# Fitting a minibinder to an IS4-like transposase domain

A tryptophan stands out on one helix of our target, a transposase IS4-like domain-containing protein, with greasy side chains on one side and arginines on the other. An 80-residue helical minibinder is modelled against this site.

Target sequence: MPKIYGNYRSIHKRFKRWCERGIWKNLLEYTKQEPDLEAVIIDGTIIRAHPCSAGYTKDSKDQEALGRSKGGFTTKIHALVDALGNPLKFILTPGQRNEITQAEVLTKNVYNSIVVADKGYDSNAFVVSLENRKCEIVIPSKRNRKVQRYYDEHIYKERHLIECFFGKIKNFRRIFSRFDKTAEVYMGFLNFVGALIWLL

Starting binder: SRRERRERAMALLARFFFGNDDDDDDNVLEILRDPPPDPTPVTRRLYDRGMRRYRRGRNGGYDRIFRFMARLTRRFLRRN

Modelled complex:
Amino acid sequence: MPKIYGNYRSIHKRFKRWCERGIWKNLLEYTKQEPDLEAVIIDGTIIRAHPCSAGYTKDSKDQEALGRSKGGFTTKIHALVDALGNPLKFILTPGQRNEITQAEVLTKNVYNSIVVADKGYDSNAFVVSLENRKCEIVIPSKRNRKVQRYYDEHIYKERHLIECFFGKIKNFRRIFSRFDKTAEVYMGFLNFVGALIWLL
Amino acid sequence: SRRERRERAMALLARFFFGNDDDDDDNVLEILRDPPPDPTPVTRRLYDRGMRRYRRGRNGGYDRIFRFMARLTRRFLRRN
């Protein structure tokens, strides 16, 4: 009992090993049984990286989803949540990455669903892709479009659920501030916290 | 069932917190299956201990097991 509890470094090493083995991802997949797929919501949020997470060349930081900003490095979490705001999928990029670049990959397994996103996801290619998958599109048109697409504004209000989700995960310090050099370990924390939300 | 899923997920988390680095990782994902695998003696004892603690909390202590695991999780996440 004391040996198992008393070695904080051993628990951290196990956490990283379980990231490498995909155990945290499998836990998330197991716990997200019976999602409400009537609608899905996508959005991104920017997380500041603690200085201890930076230490490689510029090229390796991009591979680890670290982007330079005036205040240091940042990572962007792209999230897909179900109709109740529970997490389905995460993608990590450097903080400056435009959210539309990940929209197709984030939603590739979404069919026959309502898809809700802010106007930053208004892309002809993305809209066509969602239509081909028989999705209802609840995405406002950008102001500069000549023809404004109709969307159900009452359904669009459900976007607050992904904002609530981001608020929930930001209560965890290791999510709120990235301490990890690798995207794999940071994704492990996301998968772990996402699984806890499904369990609670 | 939702309860069964919670029980198995909590057994996996018990393995994470109470497990030994040397012995406990070989069949971790098998905890999520029904029935559990035939684990090493250490893994079997940890699994059984985690499930007994979970079951003892069932009526009024059900929340105590989750609160206990949540406290351990929050402490782990705060300290790195």

All structures and binding effects here are computed, not measured, however believable they look. Each variant is built from the best design so far, the current lead, and compared with it. Mutations are always in the binder.

## 1. Arg49 to Asp

Arg49, in the binder's third helix, has no lasting contact with the target. With Asp in its place, the binder is predicted to track the current lead closely. Asp49 finds no partner either, which probably explains why the charge reversal matters so little. The lead stands.

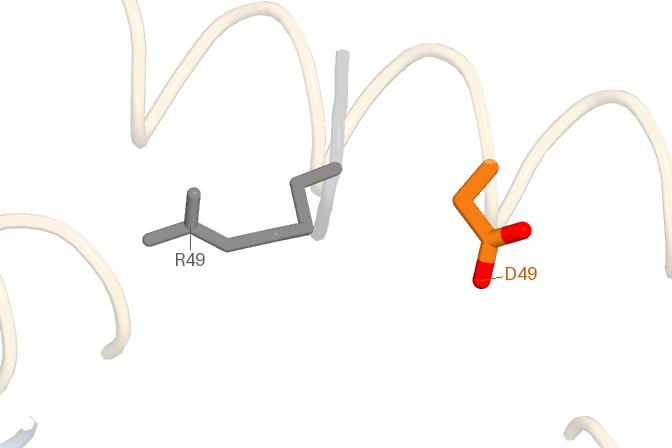
Arg49 to Asp, with the old binder overlaid on the new pose; close-ups show old side chains in gray, new ones in orange and target residues in blue, though none is near enough here. Only one of the repeated predictions is pictured each time, with dashes for its possible hydrogen bonds; a bond that most other predictions lack is treated as absent in the text.

## 2. Arg79 to His

Arg79, at the end of the fourth helix, also lacks a steady partner. The binder bearing His79 is expected to stick about as well as the current lead. Histidine makes no lasting contact either, and Arg79 stays.

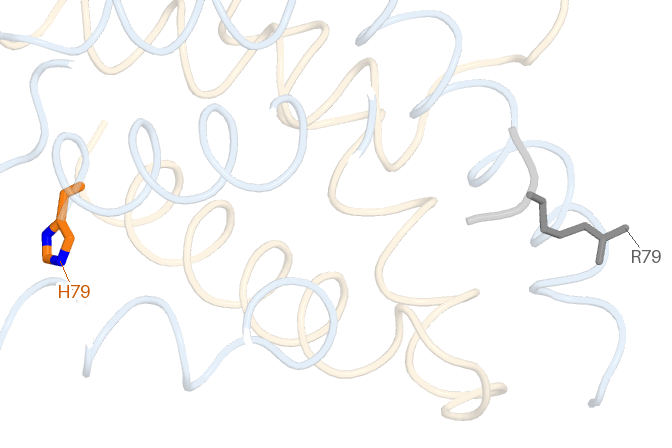
Arg79 to His, with the old binder overlaid on the new pose and no target residue close enough to draw.

## 3. Leu12 to Val and Arg15 to Gln

In the first helix, Leu12 nestles against the target's Trp18, Ile23 and Leu27, while Arg15 lies against Trp18. In a word, the prediction for this pair is neutral.

The shorter Val12 reaches only Trp18, and Gln15 just grazes the target's Arg14 and Trp18. The binder's Asp25 gains a salt bridge to the target's Arg21, which may offset the lost packing. Neither mutation is kept.

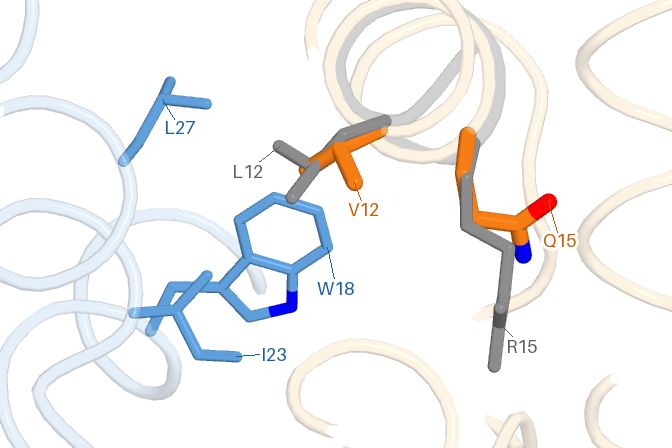
Leu12 to Val and Arg15 to Gln, with the target's Trp18, Ile23 and Leu27.

## 4. Gly19 to Ala and Leu29 to Arg

Gly19, in a loop, hydrogen-bonds through its backbone to the target's Arg14. Leu29, in the second helix, rests on the target's Ile23 and Asn26. With both mutations, the binder is predicted to underperform the current lead.

Ala19 keeps the backbone bond, but Arg29 has no steady contact, and the binder's Arg15 and Asp25 lose their hold on the target's Trp18. Swapping a greasy contact for a charge is a plausible cause, though the mutations are not tested apart. Both are dropped.

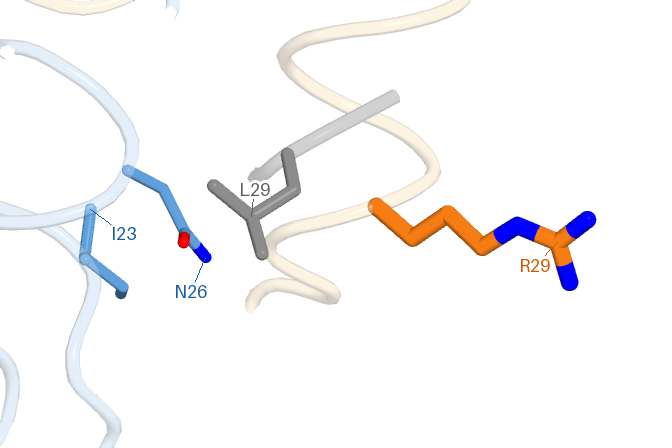
Leu29 to Arg, with the target's Ile23 and Asn26.

## 5. Leu12 to Glu and Leu32 to Val

Leu12 covers the target's Trp18, Ile23 and Leu27, and Leu32, in the second helix, leans on its Tyr30. This variant is expected to stick far worse than the current lead.

It has no reliable modelled placement, so new contacts cannot be read. Burying a carboxylate among nonpolar side chains is generally costly, which makes Glu12 a suspect, but Val32 may contribute. The lead is unchanged.

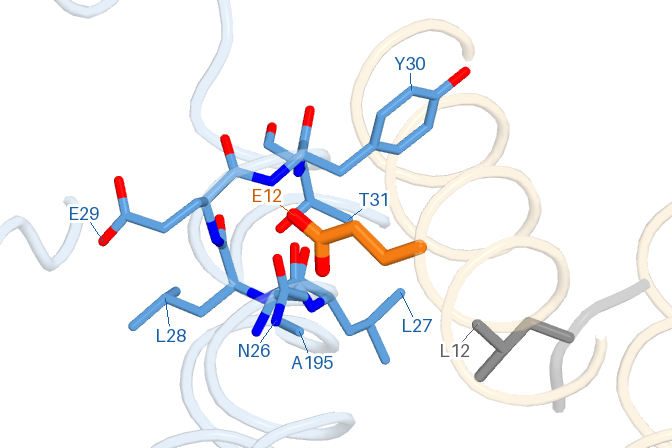
Leu12 to Glu, with the variant overlaid on the earlier pose beside the target's Asn26 through Thr31 and Ala195.

## 6. Asp23 to Glu

The binder's Asp23 sits in a loop without a steady target contact. The computed verdict on Glu is neutral. It preserves the charge and likewise finds no partner, so Asp23 remains.

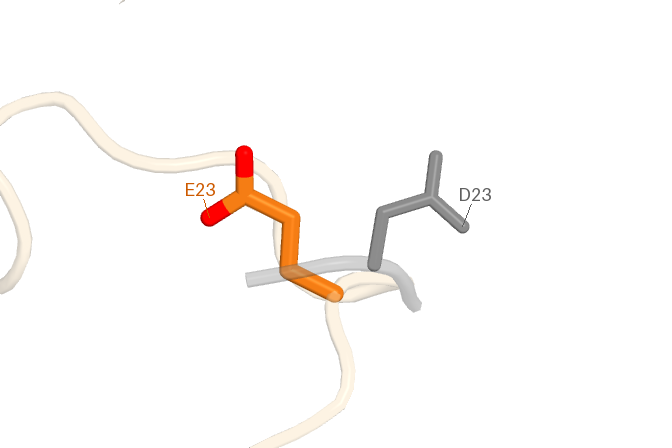
Asp23 to Glu, with no target residue close enough to draw.

## 7. Arg2 to Leu

Arg2 lies at the start of the first helix and makes no lasting contact. With Leu2, the binder is predicted to stay level with the current lead. Leucine does reach the target's Gln33, but a polar loop residue probably offers it little nonpolar surface. It is not adopted.

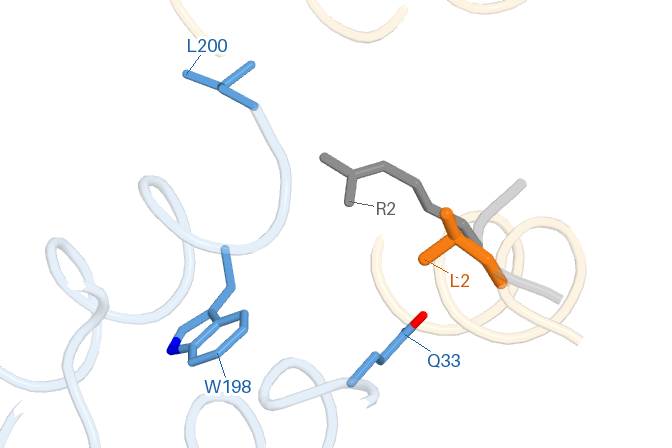
Arg2 to Leu, with the target's Gln33, Trp198 and Leu200.

## 8. Arg8 to Asn

Arg8, in the first helix, lies against the target's Tyr30. The binder bearing Asn8 is predicted to stick far better than the current lead.

Asn8 still touches Tyr30 and adds a hydrogen bond to it. The pose shifts too: the binder's Met69 meets the target's Phe192, while its Asp21 loses a hydrogen bond to Ser10. A short, neutral amide may suit the tyrosine better than a long cation, although the reseating could account for part of the gain. This variant becomes the lead.

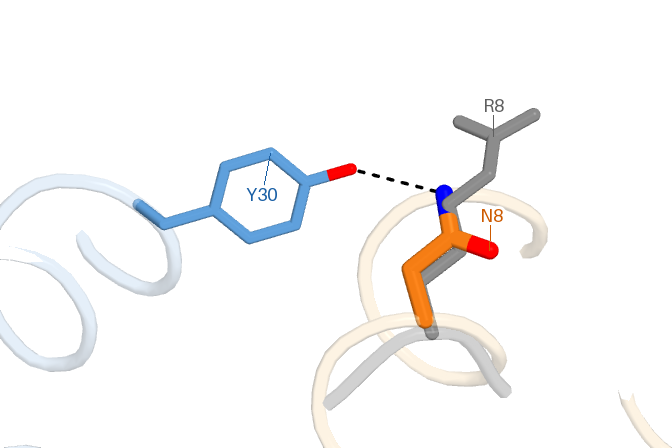
Arg8 to Asn, with the target's Tyr30.

## 9. Gly60 to Arg

Gly60, in the loop before the fourth helix, only brushes the target's Tyr8. Summed up in a word, the predicted effect of Arg is neutral. It merely skims the target's Ile4, suggesting little to grip here, and the binder's Met69 loses Phe192. Gly60 stays.

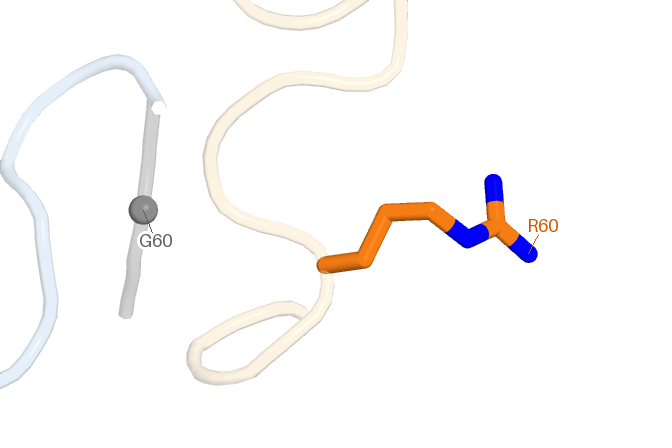
Gly60 to Arg, with the old binder overlaid on the new pose and no target residue close enough to draw.

## 10. Val28 to Ala and Ile65 to Ala

Val28, in the second helix, touches the target's Trp18 and Ile23. Ile65, in the fourth, fits against its Phe172 and Phe192. With both alanines, the binder is expected to fall far short of the current lead.

Ala28 keeps only Trp18, Ala65 has no steady contact, and the pose moves, parting the binder's Met69 from Phe192. Thinning two hydrophobic patches at once is the likely cost, though each one's share is unknown. Both mutations are discarded.

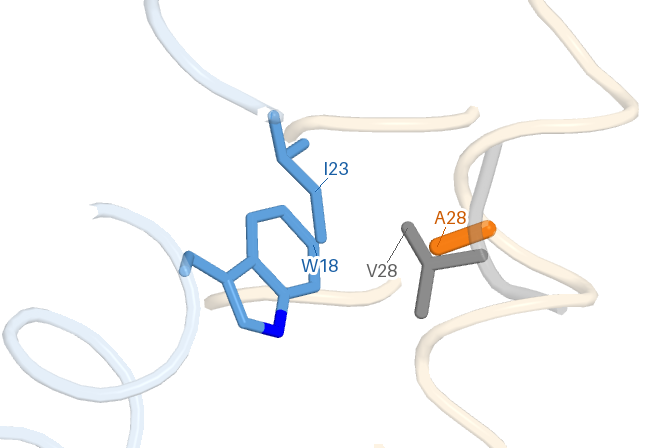
Val28 to Ala, with the target's Trp18 and Ile23.

## 11. Leu12 to Tyr and Phe16 to Glu

Leu12 sits against the target's Trp18, Ile23 and Leu27. One turn along, Phe16 lies among the target's Ile11, Arg14, Phe15, Trp18 and Trp24, with a backbone hydrogen bond to Arg14. This variant is predicted to stick far worse than the current lead.

No dependable pose emerges. Glu16 would put a charge in an aromatic pocket, and Tyr12 may crowd its own site; either could be responsible. The lead stands.

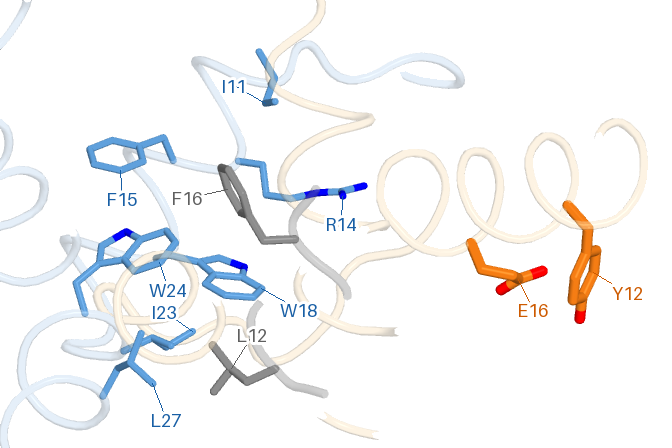
Leu12 to Tyr and Phe16 to Glu, overlaid on the earlier pose with the target's Ile11, Arg14, Phe15, Trp18, Ile23, Trp24 and Leu27.

## 12. Leu12 to Met

This time Leu12, on the target's Trp18, Ile23 and Leu27, changes alone. The one-word prediction is worse.

Met12 touches the same residues, so the contacts do not explain the loss. Since Val was tolerated alongside Gln15 in an earlier lead, the site may prefer a compact, branched side chain to a flexible one. Leu12 stays.

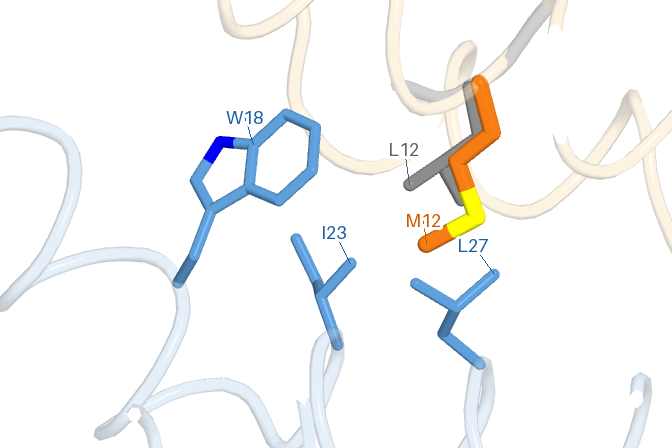
Leu12 to Met, with the target's Trp18, Ile23 and Leu27.

## 13. Glu4 to Asn and Leu32 to Phe

Glu4, in the first helix, grazes the target's Tyr30, while Leu32 rests against it. With these mutations included, the binder is predicted to trail the current lead by a wide margin.

Asn4 still only grazes Tyr30, whereas Phe32 spreads over the target's Ile23, Asn26, Leu27 and Tyr30. The pose shifts, and the binder's Leu12, Leu13 and Leu29 lose Ile23, Leu27 and Asn26, respectively. The ring may be displacing its neighbors, a reminder that one residue's new contacts can come at others' expense. Neither mutation is kept.

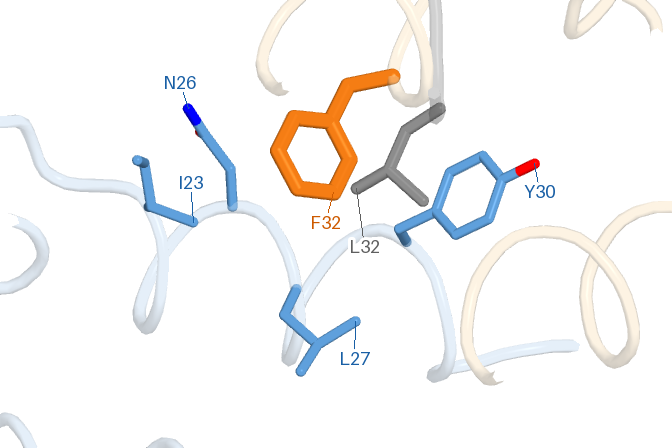
Leu32 to Phe, with the target's Ile23, Asn26, Leu27 and Tyr30.

## 14. Arg15 to Glu and Asp23 to Val

In the current lead, Arg15 only brushes the target's Arg14 and Trp18, and Asp23 has no steady partner. The binder bearing both mutations is expected to stick less well.

Glu15 and Val23 each just skim Arg14, with no salt bridge from the glutamate. The binder's Leu12 and Val28 lose the target's Ile23, and Leu29 loses Asn26, so the harm may be indirect. Both mutations are dropped.

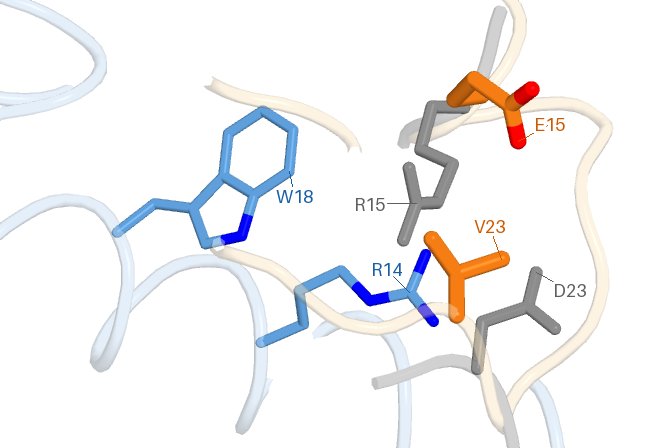
Arg15 to Glu and Asp23 to Val, with the target's Arg14 and Trp18.

## 15. Arg15 to Leu

Arg15, in light contact with the target's Arg14 and Trp18, now changes alone. The computed verdict is far worse.

Leu15 only grazes Arg14, but the binder moves, and its Leu12 comes away from the target's Trp18, Ile23 and Leu27. Given the earlier Gln and Glu variants, a long, polar, non-acidic side chain here may help seat the helix. Arg15 stays.

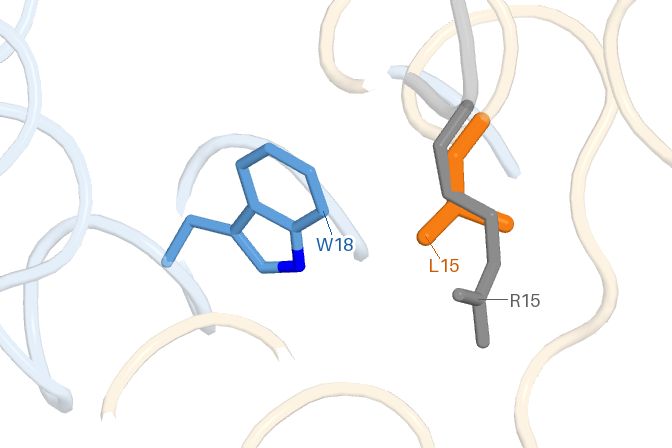
Arg15 to Leu, with the target's Trp18.

## 16. Met10 to Trp and Arg58 to Glu

Met10, in the first helix, scarcely reaches the target's Leu199, and Arg58, in a loop, has no lasting contact. With both mutations, the binder is predicted to outbind the current lead.

Trp10 settles against Leu199, and Glu58 makes a backbone hydrogen bond with the target's Asn7. The binder's Asp21 regains Ser10 and its Tyr62 hydrogen-bonds to the target's Arg174, although its Arg64 comes near the like-charged Arg173. Broader nonpolar cover and less positive charge could both help; their effects are not separated. This variant becomes the lead.

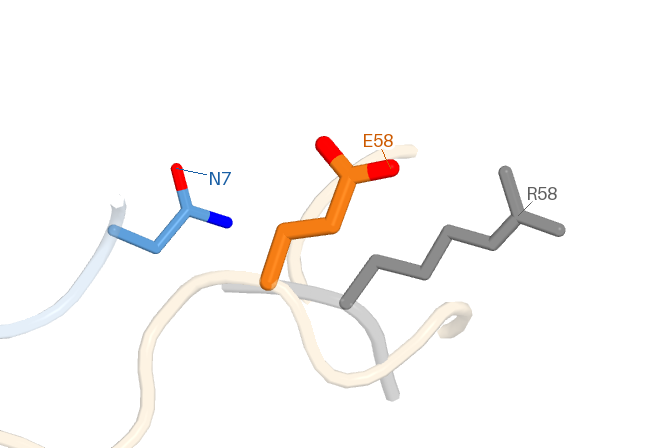
Arg58 to Glu, with the target's Asn7.

## The resulting design

The best design carries Arg8 to Asn, Met10 to Trp and Arg58 to Glu. It is predicted to bind far better than the start, with a confidently modelled interface.

Final binder: SRRERRENAWALLARFFFGNDDDDDDNVLEILRDPPPDPTPVTRRLYDRGMRRYRRGENGGYDRIFRFMARLTRRFLRRN

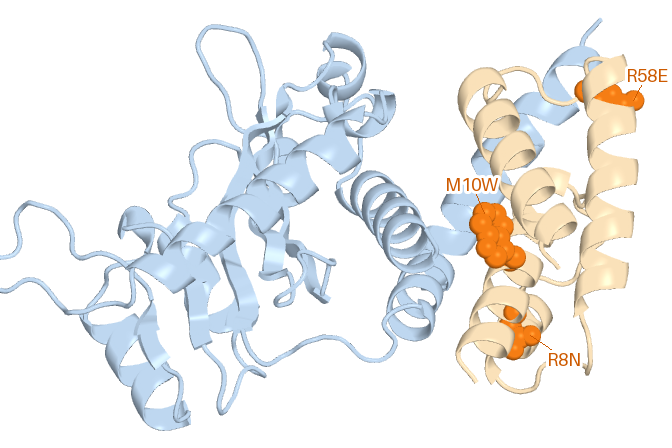
The final complex, with the target in pale blue, the binder in pale orange and side chains that differ from the start as orange spheres.

## What this target wants

The predictions favor a closely fitted hydrophobic core. The binder's Leu12, Phe16, Val28 and Leu29 cover the patch around the target's Trp18 and Ile23, while Leu13, Phe17, Ile65, Phe68 and Met69 cover the region of its Phe172 and Phe192.

At the rim, they favor a small amide at binder position 8 and leucine at 32, both against the target's Tyr30, and Arg retained at 15. Trp10 on the target's Leu199 and Glu58 by its Asn7 are favored as a pair. The binder's acidic Asp21, Asp25 and Asp26 complement the target's Arg14, Arg17 and Arg21 in the model, though they are never mutated.

The predictions argue against Met at binder position 12 and Leu at 15. Paired mutations also warn, less conclusively, against charges in the core, alanines at 28 and 65, and a bulky ring at 32. Changes at the peripheral positions 2, 49, 60 and 79 offer little predicted gain.